The target was the secretion system C-terminal sorting domain-containing protein from Prevotellaceae.

Target sequence: MRMPSATQVAADYEDRVVTVGISRYTGNVQVYVYDANGIVVGYTVSSISGSGTVTLDTSNLPQGDYTLCIILDNATYSGEFLI

Starting nanobody, numbered sequentially: QVQLVESGGGLVQAGGSLRLSCAVSGRTRSLLLVGWFRQAPGKEREFVAGILRSSGRTYVADSAKGRFTISRDNAKNSVYLQMDSLKPEDTALYYCAAARIFFGSLVGAPENYSYWGQGTQVTVSS

All structures and changes in binding described here came from computation, not measurement.

## Trial 1: Ser54Arg and Asn112Gln

Ser54Arg in CDR2 and Asn112Gln in CDR3 were together predicted to strengthen binding, and this design became the incumbent. Ser54 had made no lasting contact, whereas Arg54 formed a salt bridge with target Asp65. Asn112 had only grazed target Ala10 and Ala11, while the longer glutamine hydrogen-bonded to the target's Val9 backbone. Either edit could have supplied the gain.

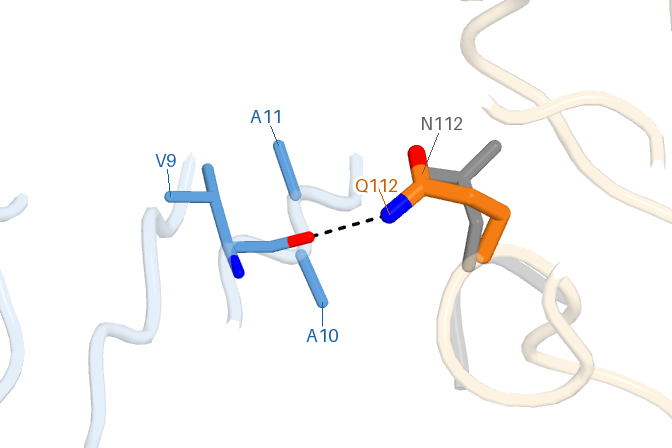
Asn112Gln, with the old side chain in gray, the new one in orange, and target Val9, Ala10 and Ala11 in blue. Only one of the repeated predictions is pictured each time, with dashes for its possible hydrogen bonds; the text counts only contacts that most of the models share.

## Trial 2: Gly104Glu

Gly104Glu in CDR3 was predicted to be helpful and was carried forward. Both residues merely brushed target Ser78, and binder Glu111 stopped packing against target Gln8, so the contacts did not explain the improvement.

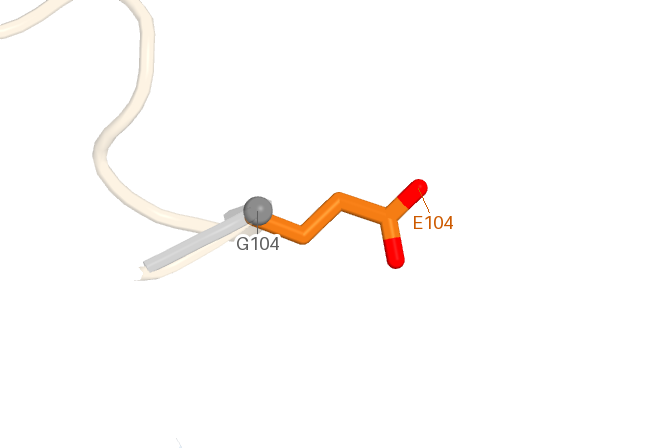
Gly104Glu, with no target residue near enough to draw.

## Trial 3: Arg29Ile and Leu106Trp

Combining Arg29Ile in CDR1 with Leu106Trp in CDR3 was predicted to destabilize the complex severely, and the incumbent stayed. Arg29 had rested on target Leu82 and hydrogen-bonded to the Ile83 backbone, but isoleucine did neither. Binder Leu32 also left target Glu80 and Phe81, although binder Leu31 reached Leu82. Trp106 kept the contact with target Tyr77 and added Val9, leaving CDR1 the likelier, though unproven, source of harm.

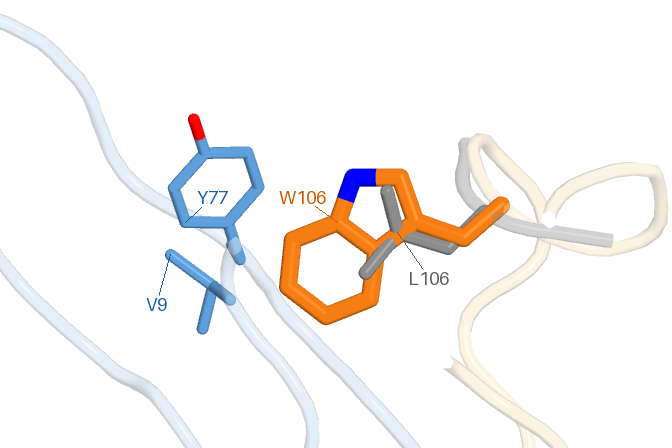
Leu106Trp beside target Val9 and Tyr77.

## Trial 4: Glu111Asp

Affinity was expected to change little with Glu111Asp in CDR3, which was not kept. The shorter aspartate lost the hydrogen bond to target Gln8 and only skimmed Gln8 and Ala10, suggesting that this bond contributed little.

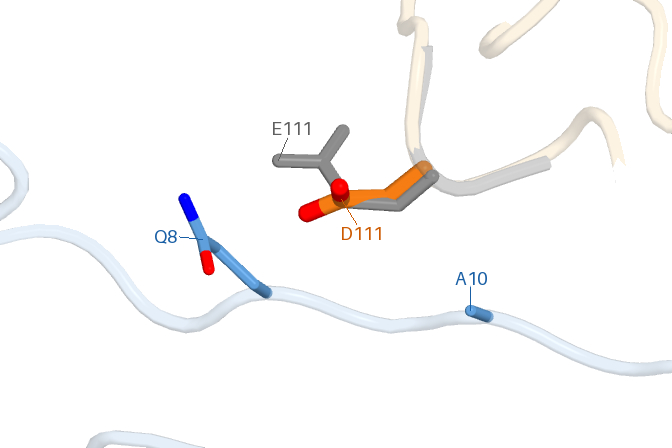
Glu111Asp near target Gln8 and Ala10.

## Trial 5: Gln112Ser

Gln112Ser was predicted to be harmless but offered no gain, so glutamine stayed. In the incumbent's model, Gln112 no longer bonded to target Val9 and just grazed Ala11. Serine touched Val9 equally lightly, trading one marginal contact for another.

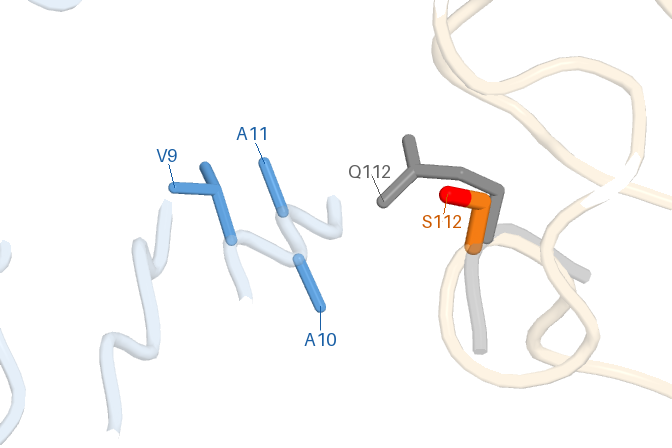
Gln112Ser with target Val9, Ala10 and Ala11.

## Trial 6: Leu32Phe

Leu32Phe in CDR1 left predicted binding about the same and was not adopted. Both side chains lay against target Glu80 and Phe81, and binder Glu111 regained its packing with target Gln8. The site appeared to accept either hydrophobic residue.

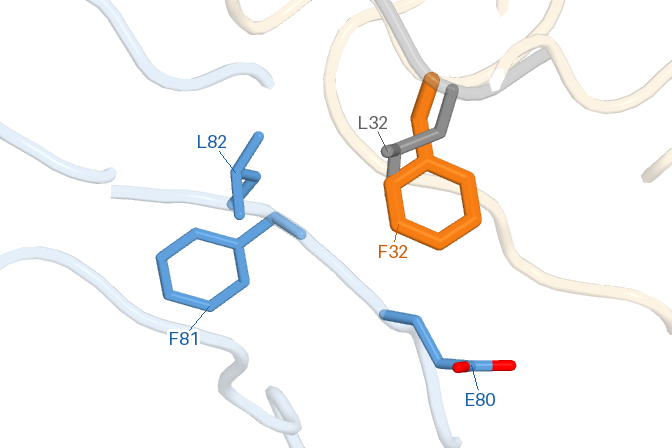
Leu32Phe with target Glu80, Phe81 and Leu82.

## Trial 7: Ile101Thr and Leu106Tyr

The CDR3 edits Ile101Thr and Leu106Tyr were expected to reduce affinity sharply and were discarded. Ile101 had nestled among target Ala11, Asp12, Tyr13, Leu68, Gly79 and Phe81. Threonine gained a hydrogen bond to the Ala11 backbone but packed against only Ala11 and Asp12. Tyr106 met target Tyr77 as leucine had. Lost hydrophobic contact at position 101 was a plausible cause, though the edits were not separated.

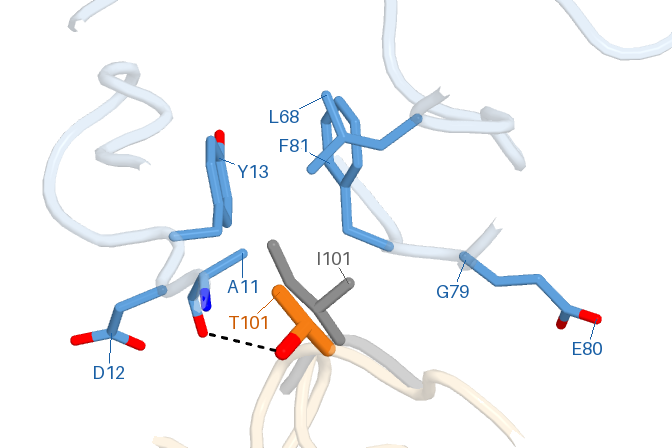
Ile101Thr among target Ala11, Asp12, Tyr13, Leu68, Gly79, Glu80 and Phe81.

## Trial 8: Ile101Tyr

On its own, Ile101Tyr was predicted to weaken binding greatly, so isoleucine remained. Tyrosine retained most contacts, exchanging target Gly79 for Val18. That swap hardly explained the loss, but a bulky ring with a polar hydroxyl may have fitted this largely hydrophobic site poorly.

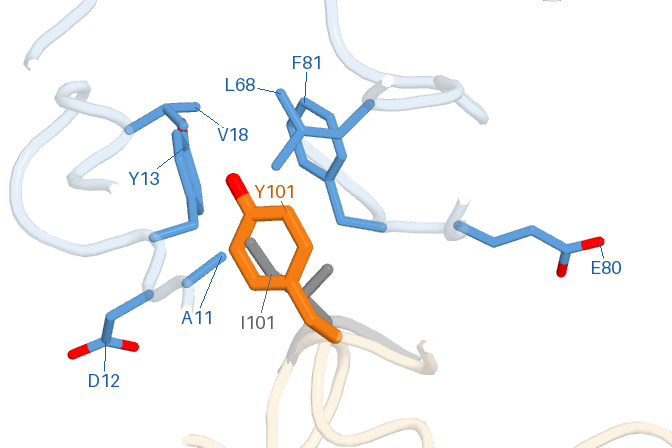
Ile101Tyr among target Ala11, Asp12, Tyr13, Val18, Leu68, Glu80 and Phe81.

## Trial 9: Phe103Ser

Phe103Ser in CDR3 was predicted to be very harmful and was rejected. The phenyl ring had covered target Ala11, Leu68, Ile70, Tyr77, Ser78 and Gly79. Serine offered only a hydrogen bond to the Ser78 backbone, and binder Ile101 lost touch with target Leu68. A small polar group apparently could not replace broad nonpolar packing.

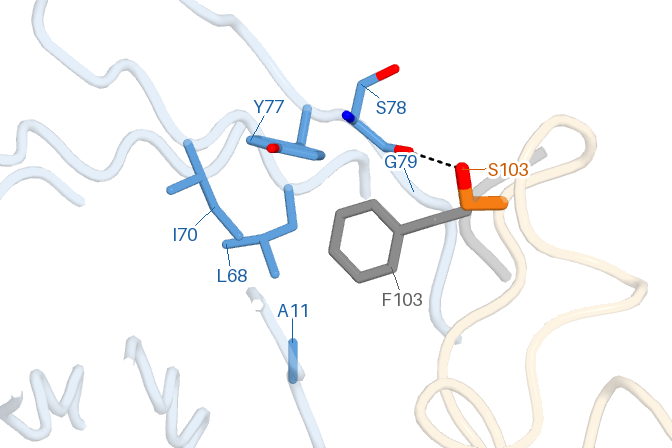
Phe103Ser with target Ala11, Leu68, Ile70, Tyr77, Ser78 and Gly79.

## Trial 10: Ser114Tyr

Ser114Tyr in CDR3 was predicted to stabilize the complex and joined the incumbent. Serine's hydrogen bond to target Asp12 gave way to tyrosine packing along Ala10, Ala11 and Asp12, while binder Glu111 settled against target Gln8. The small alanines probably left room for a ring to lie along this strand.

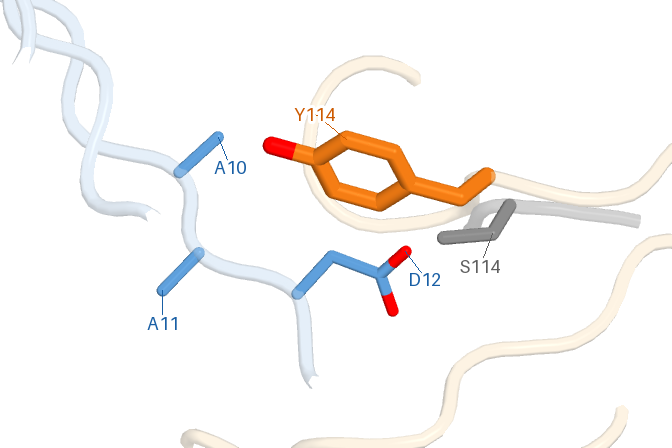
Ser114Tyr beside target Ala10, Ala11 and Asp12.

## Trial 11: Ser30Asn

Ser30Asn in CDR1 was predicted to be neutral and was set aside. Serine had scarcely reached target Leu82, whereas asparagine packed against it and hydrogen-bonded to its backbone. Binder Arg27 also gained a salt bridge to target Asp15. Why these additions brought no benefit was unclear.

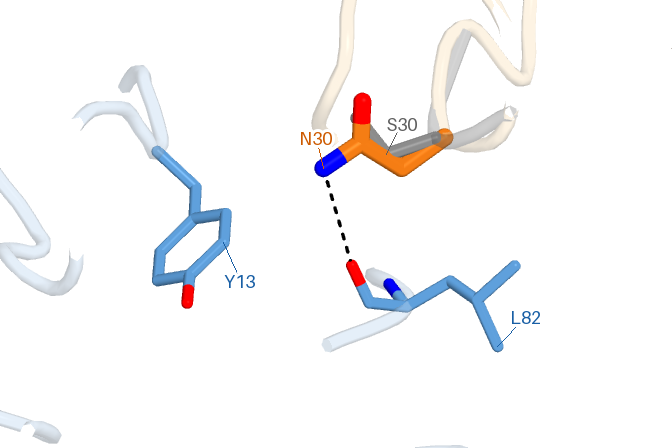
Ser30Asn near target Tyr13 and Leu82.

## Trial 12: Phe103Gln and Gln112Lys

Together, Phe103Gln and Gln112Lys were predicted to weaken binding drastically, and neither was kept. In the incumbent, Phe103 covered its hydrophobic patch, while Gln112 bonded to the target's Val9 backbone and leaned on Ala10. The variant could not be placed reliably on the target, so its contacts were unknown. Harm from losing the ring would agree with trial 9, but lysine may have contributed.

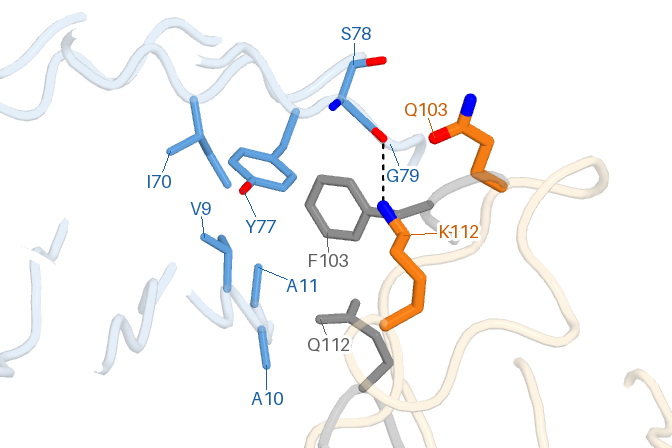
Phe103Gln and Gln112Lys with target Val9 to Ala11, Ile70, and Tyr77 to Gly79.

## Trial 13: Arg100Ser and Ala109Ile

Arg100Ser and Ala109Ile, both in CDR3, were expected to enhance affinity and were carried forward. Ser100 preserved arginine's hydrogen bond to the target's Tyr13 backbone, packed against that residue and added a hydrogen bond to Asp12. Ile109 brushed target Gln8, where alanine had made no stable contact.

Elsewhere, binder Arg27 formed a salt bridge with target Asp15, binder Ser30 met target Tyr13, and binder Gln112 bonded to the target's Ala11 backbone. Binder Glu111 lost its bond to Gln8. The smaller residue at position 100 may have let the loops settle closer, but neither edit was tested alone.

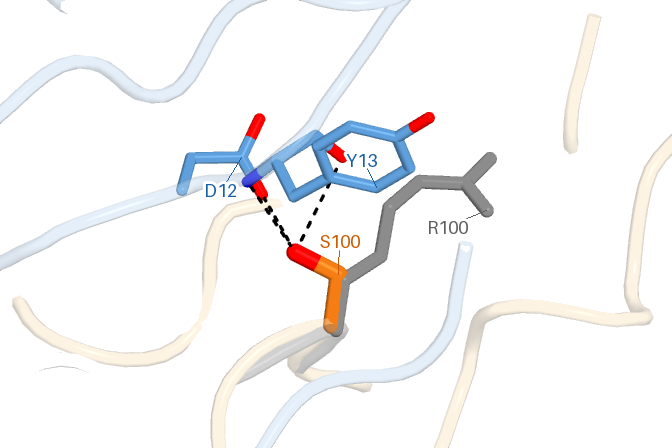
Arg100Ser beside target Asp12 and Tyr13.

## Trial 14: Arg29Ile and Ser30Arg

A large drop in affinity was expected from Arg29Ile with Ser30Arg, so the incumbent stood. Ile29 lost arginine's contacts with target Gln63, Leu82 and Ile83. Arg30 gave up serine's packing against target Tyr13 and only grazed Leu82. Several other contacts shifted, with binder Arg53 gaining a salt bridge to target Glu80 and binder Arg27 losing its bridge to target Asp15. An arginine next door did not appear to substitute for Arg29.

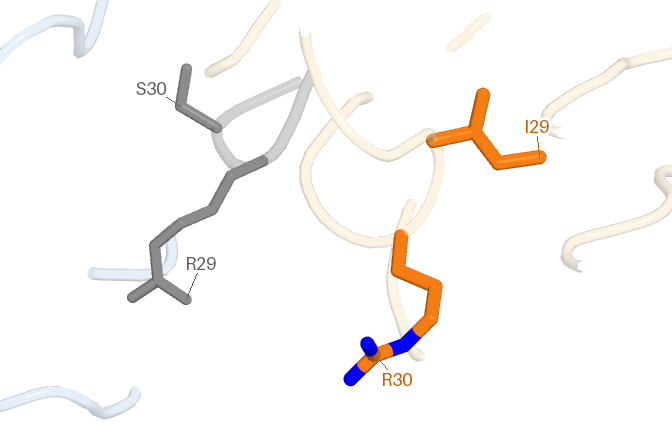
Arg29Ile and Ser30Arg, with the old binder laid onto the new pose and no target residue near enough to draw.

## Trial 15: Ser105Asn

No appreciable change in binding was predicted for Ser105Asn in CDR3, and serine stayed. Both residues made only glancing contact with target Tyr77, consistent with a peripheral position.

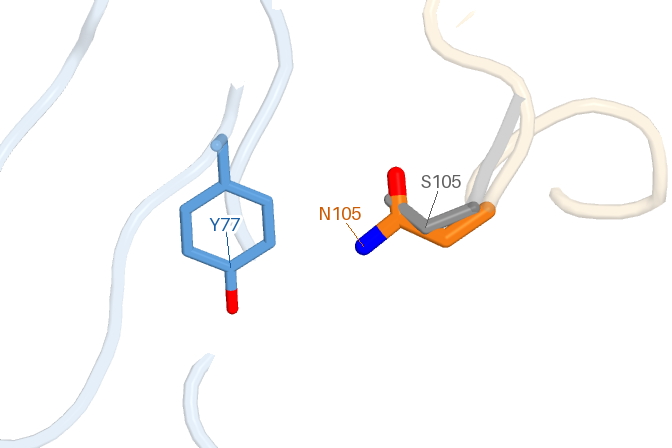
Ser105Asn near target Tyr77.

## Trial 16: Phe103Tyr and Tyr114Ile

Phe103Tyr with Tyr114Ile was predicted to destabilize the complex greatly and was dropped. Tyr103 kept most of the ring's contacts but lost target Ile70, perhaps because its hydroxyl suited that nonpolar spot poorly. Ile114 still touched target Asp12 but lost the packing against Ala10 and Ala11 and the bond to the Ala11 backbone. Binder Ser100 and Tyr115 also lost their hydrogen bonds to Asp12. Either edit could have been responsible.

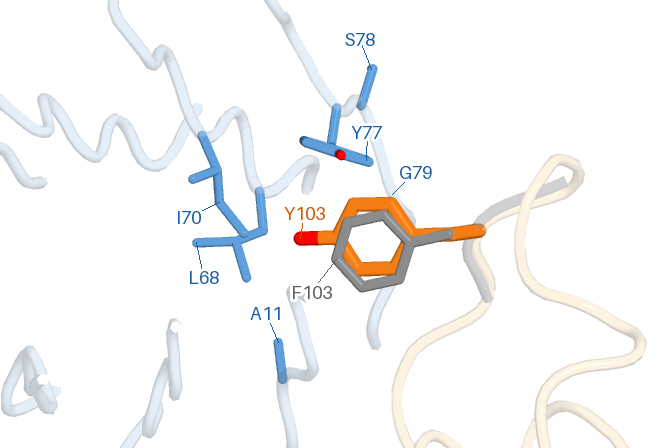
Phe103Tyr with target Ala11, Leu68, Ile70, Tyr77, Ser78 and Gly79.

## Trial 17: Arg29Leu and Tyr115Met

Arg29Leu and the CDR3 edit Tyr115Met were jointly predicted to be very harmful and were not kept. Leucine retained only a faint touch on target Leu82, losing Gln63 and the Ile83 backbone bond. Methionine, lacking a hydroxyl, lost tyrosine's hydrogen bonds to target Asp12 and Glu14. Binder Gln112 and Tyr114 also released the target's Ala11 backbone. Both edits removed hydrogen-bond donors, and their effects could not be separated.

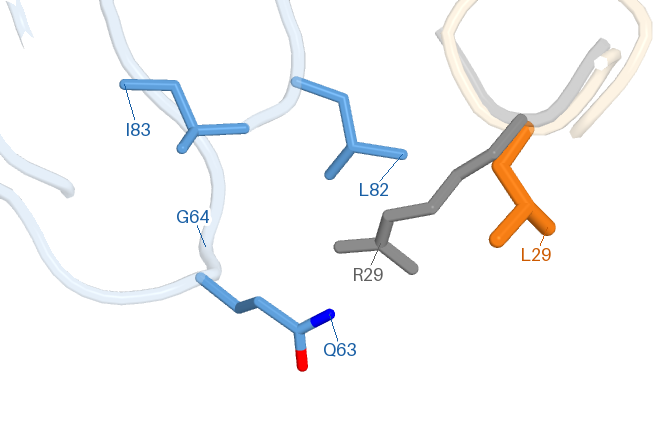
Arg29Leu with target Gln63, Gly64, Leu82 and Ile83.

## The best design

The last incumbent carried Ser54Arg, Arg100Ser, Gly104Glu, Ala109Ile, Asn112Gln and Ser114Tyr, and was predicted to bind far more strongly than the starting nanobody.

Final sequence: QVQLVESGGGLVQAGGSLRLSCAVSGRTRSLLLVGWFRQAPGKEREFVAGILRRSGRTYVADSAKGRFTISRDNAKNSVYLQMDSLKPEDTALYYCAAASIFFESLVGIPEQYYYWGQGTQVTVSS

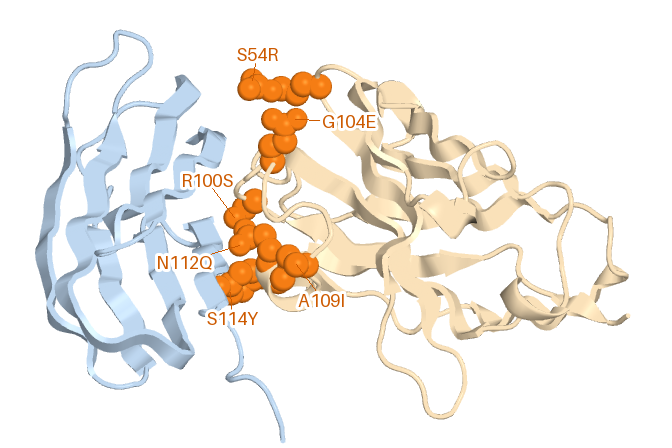
The final complex, with the target in pale blue, the binder in pale orange, and side chains that differ from the start as orange spheres.

## What the predictions favored

The predictions favored a hydrophobic CDR3 core, with binder Ile101 against target Ala11, Tyr13 and Phe81, and binder Phe103 against target Ile70 and Tyr77 to Gly79. Between them, binder Phe102 bonded backbone to backbone with target Glu80. An aromatic binder Tyr114 extended the packing along target Ala10 to Asp12.

Around this core, the favored binder offered polar partners: Arg29 for the target's terminal Ile83 backbone, Arg27 and Arg54 for target Asp15 and Asp65, and Ser100 and Tyr115 for the target's acidic Asp12 to Glu14 stretch. Support for these came from contacts and paired edits only. Binder Glu104 helped for no evident reason, while positions 30, 32, 105, 111 and 112 tolerated the single edits tried.

The clearest edits to avoid were a bulky tyrosine at binder position 101 and a small polar residue at 103. Every design that replaced Ile101, Phe103 or Arg29 was predicted to bind much more weakly, even when it gained a new hydrogen bond.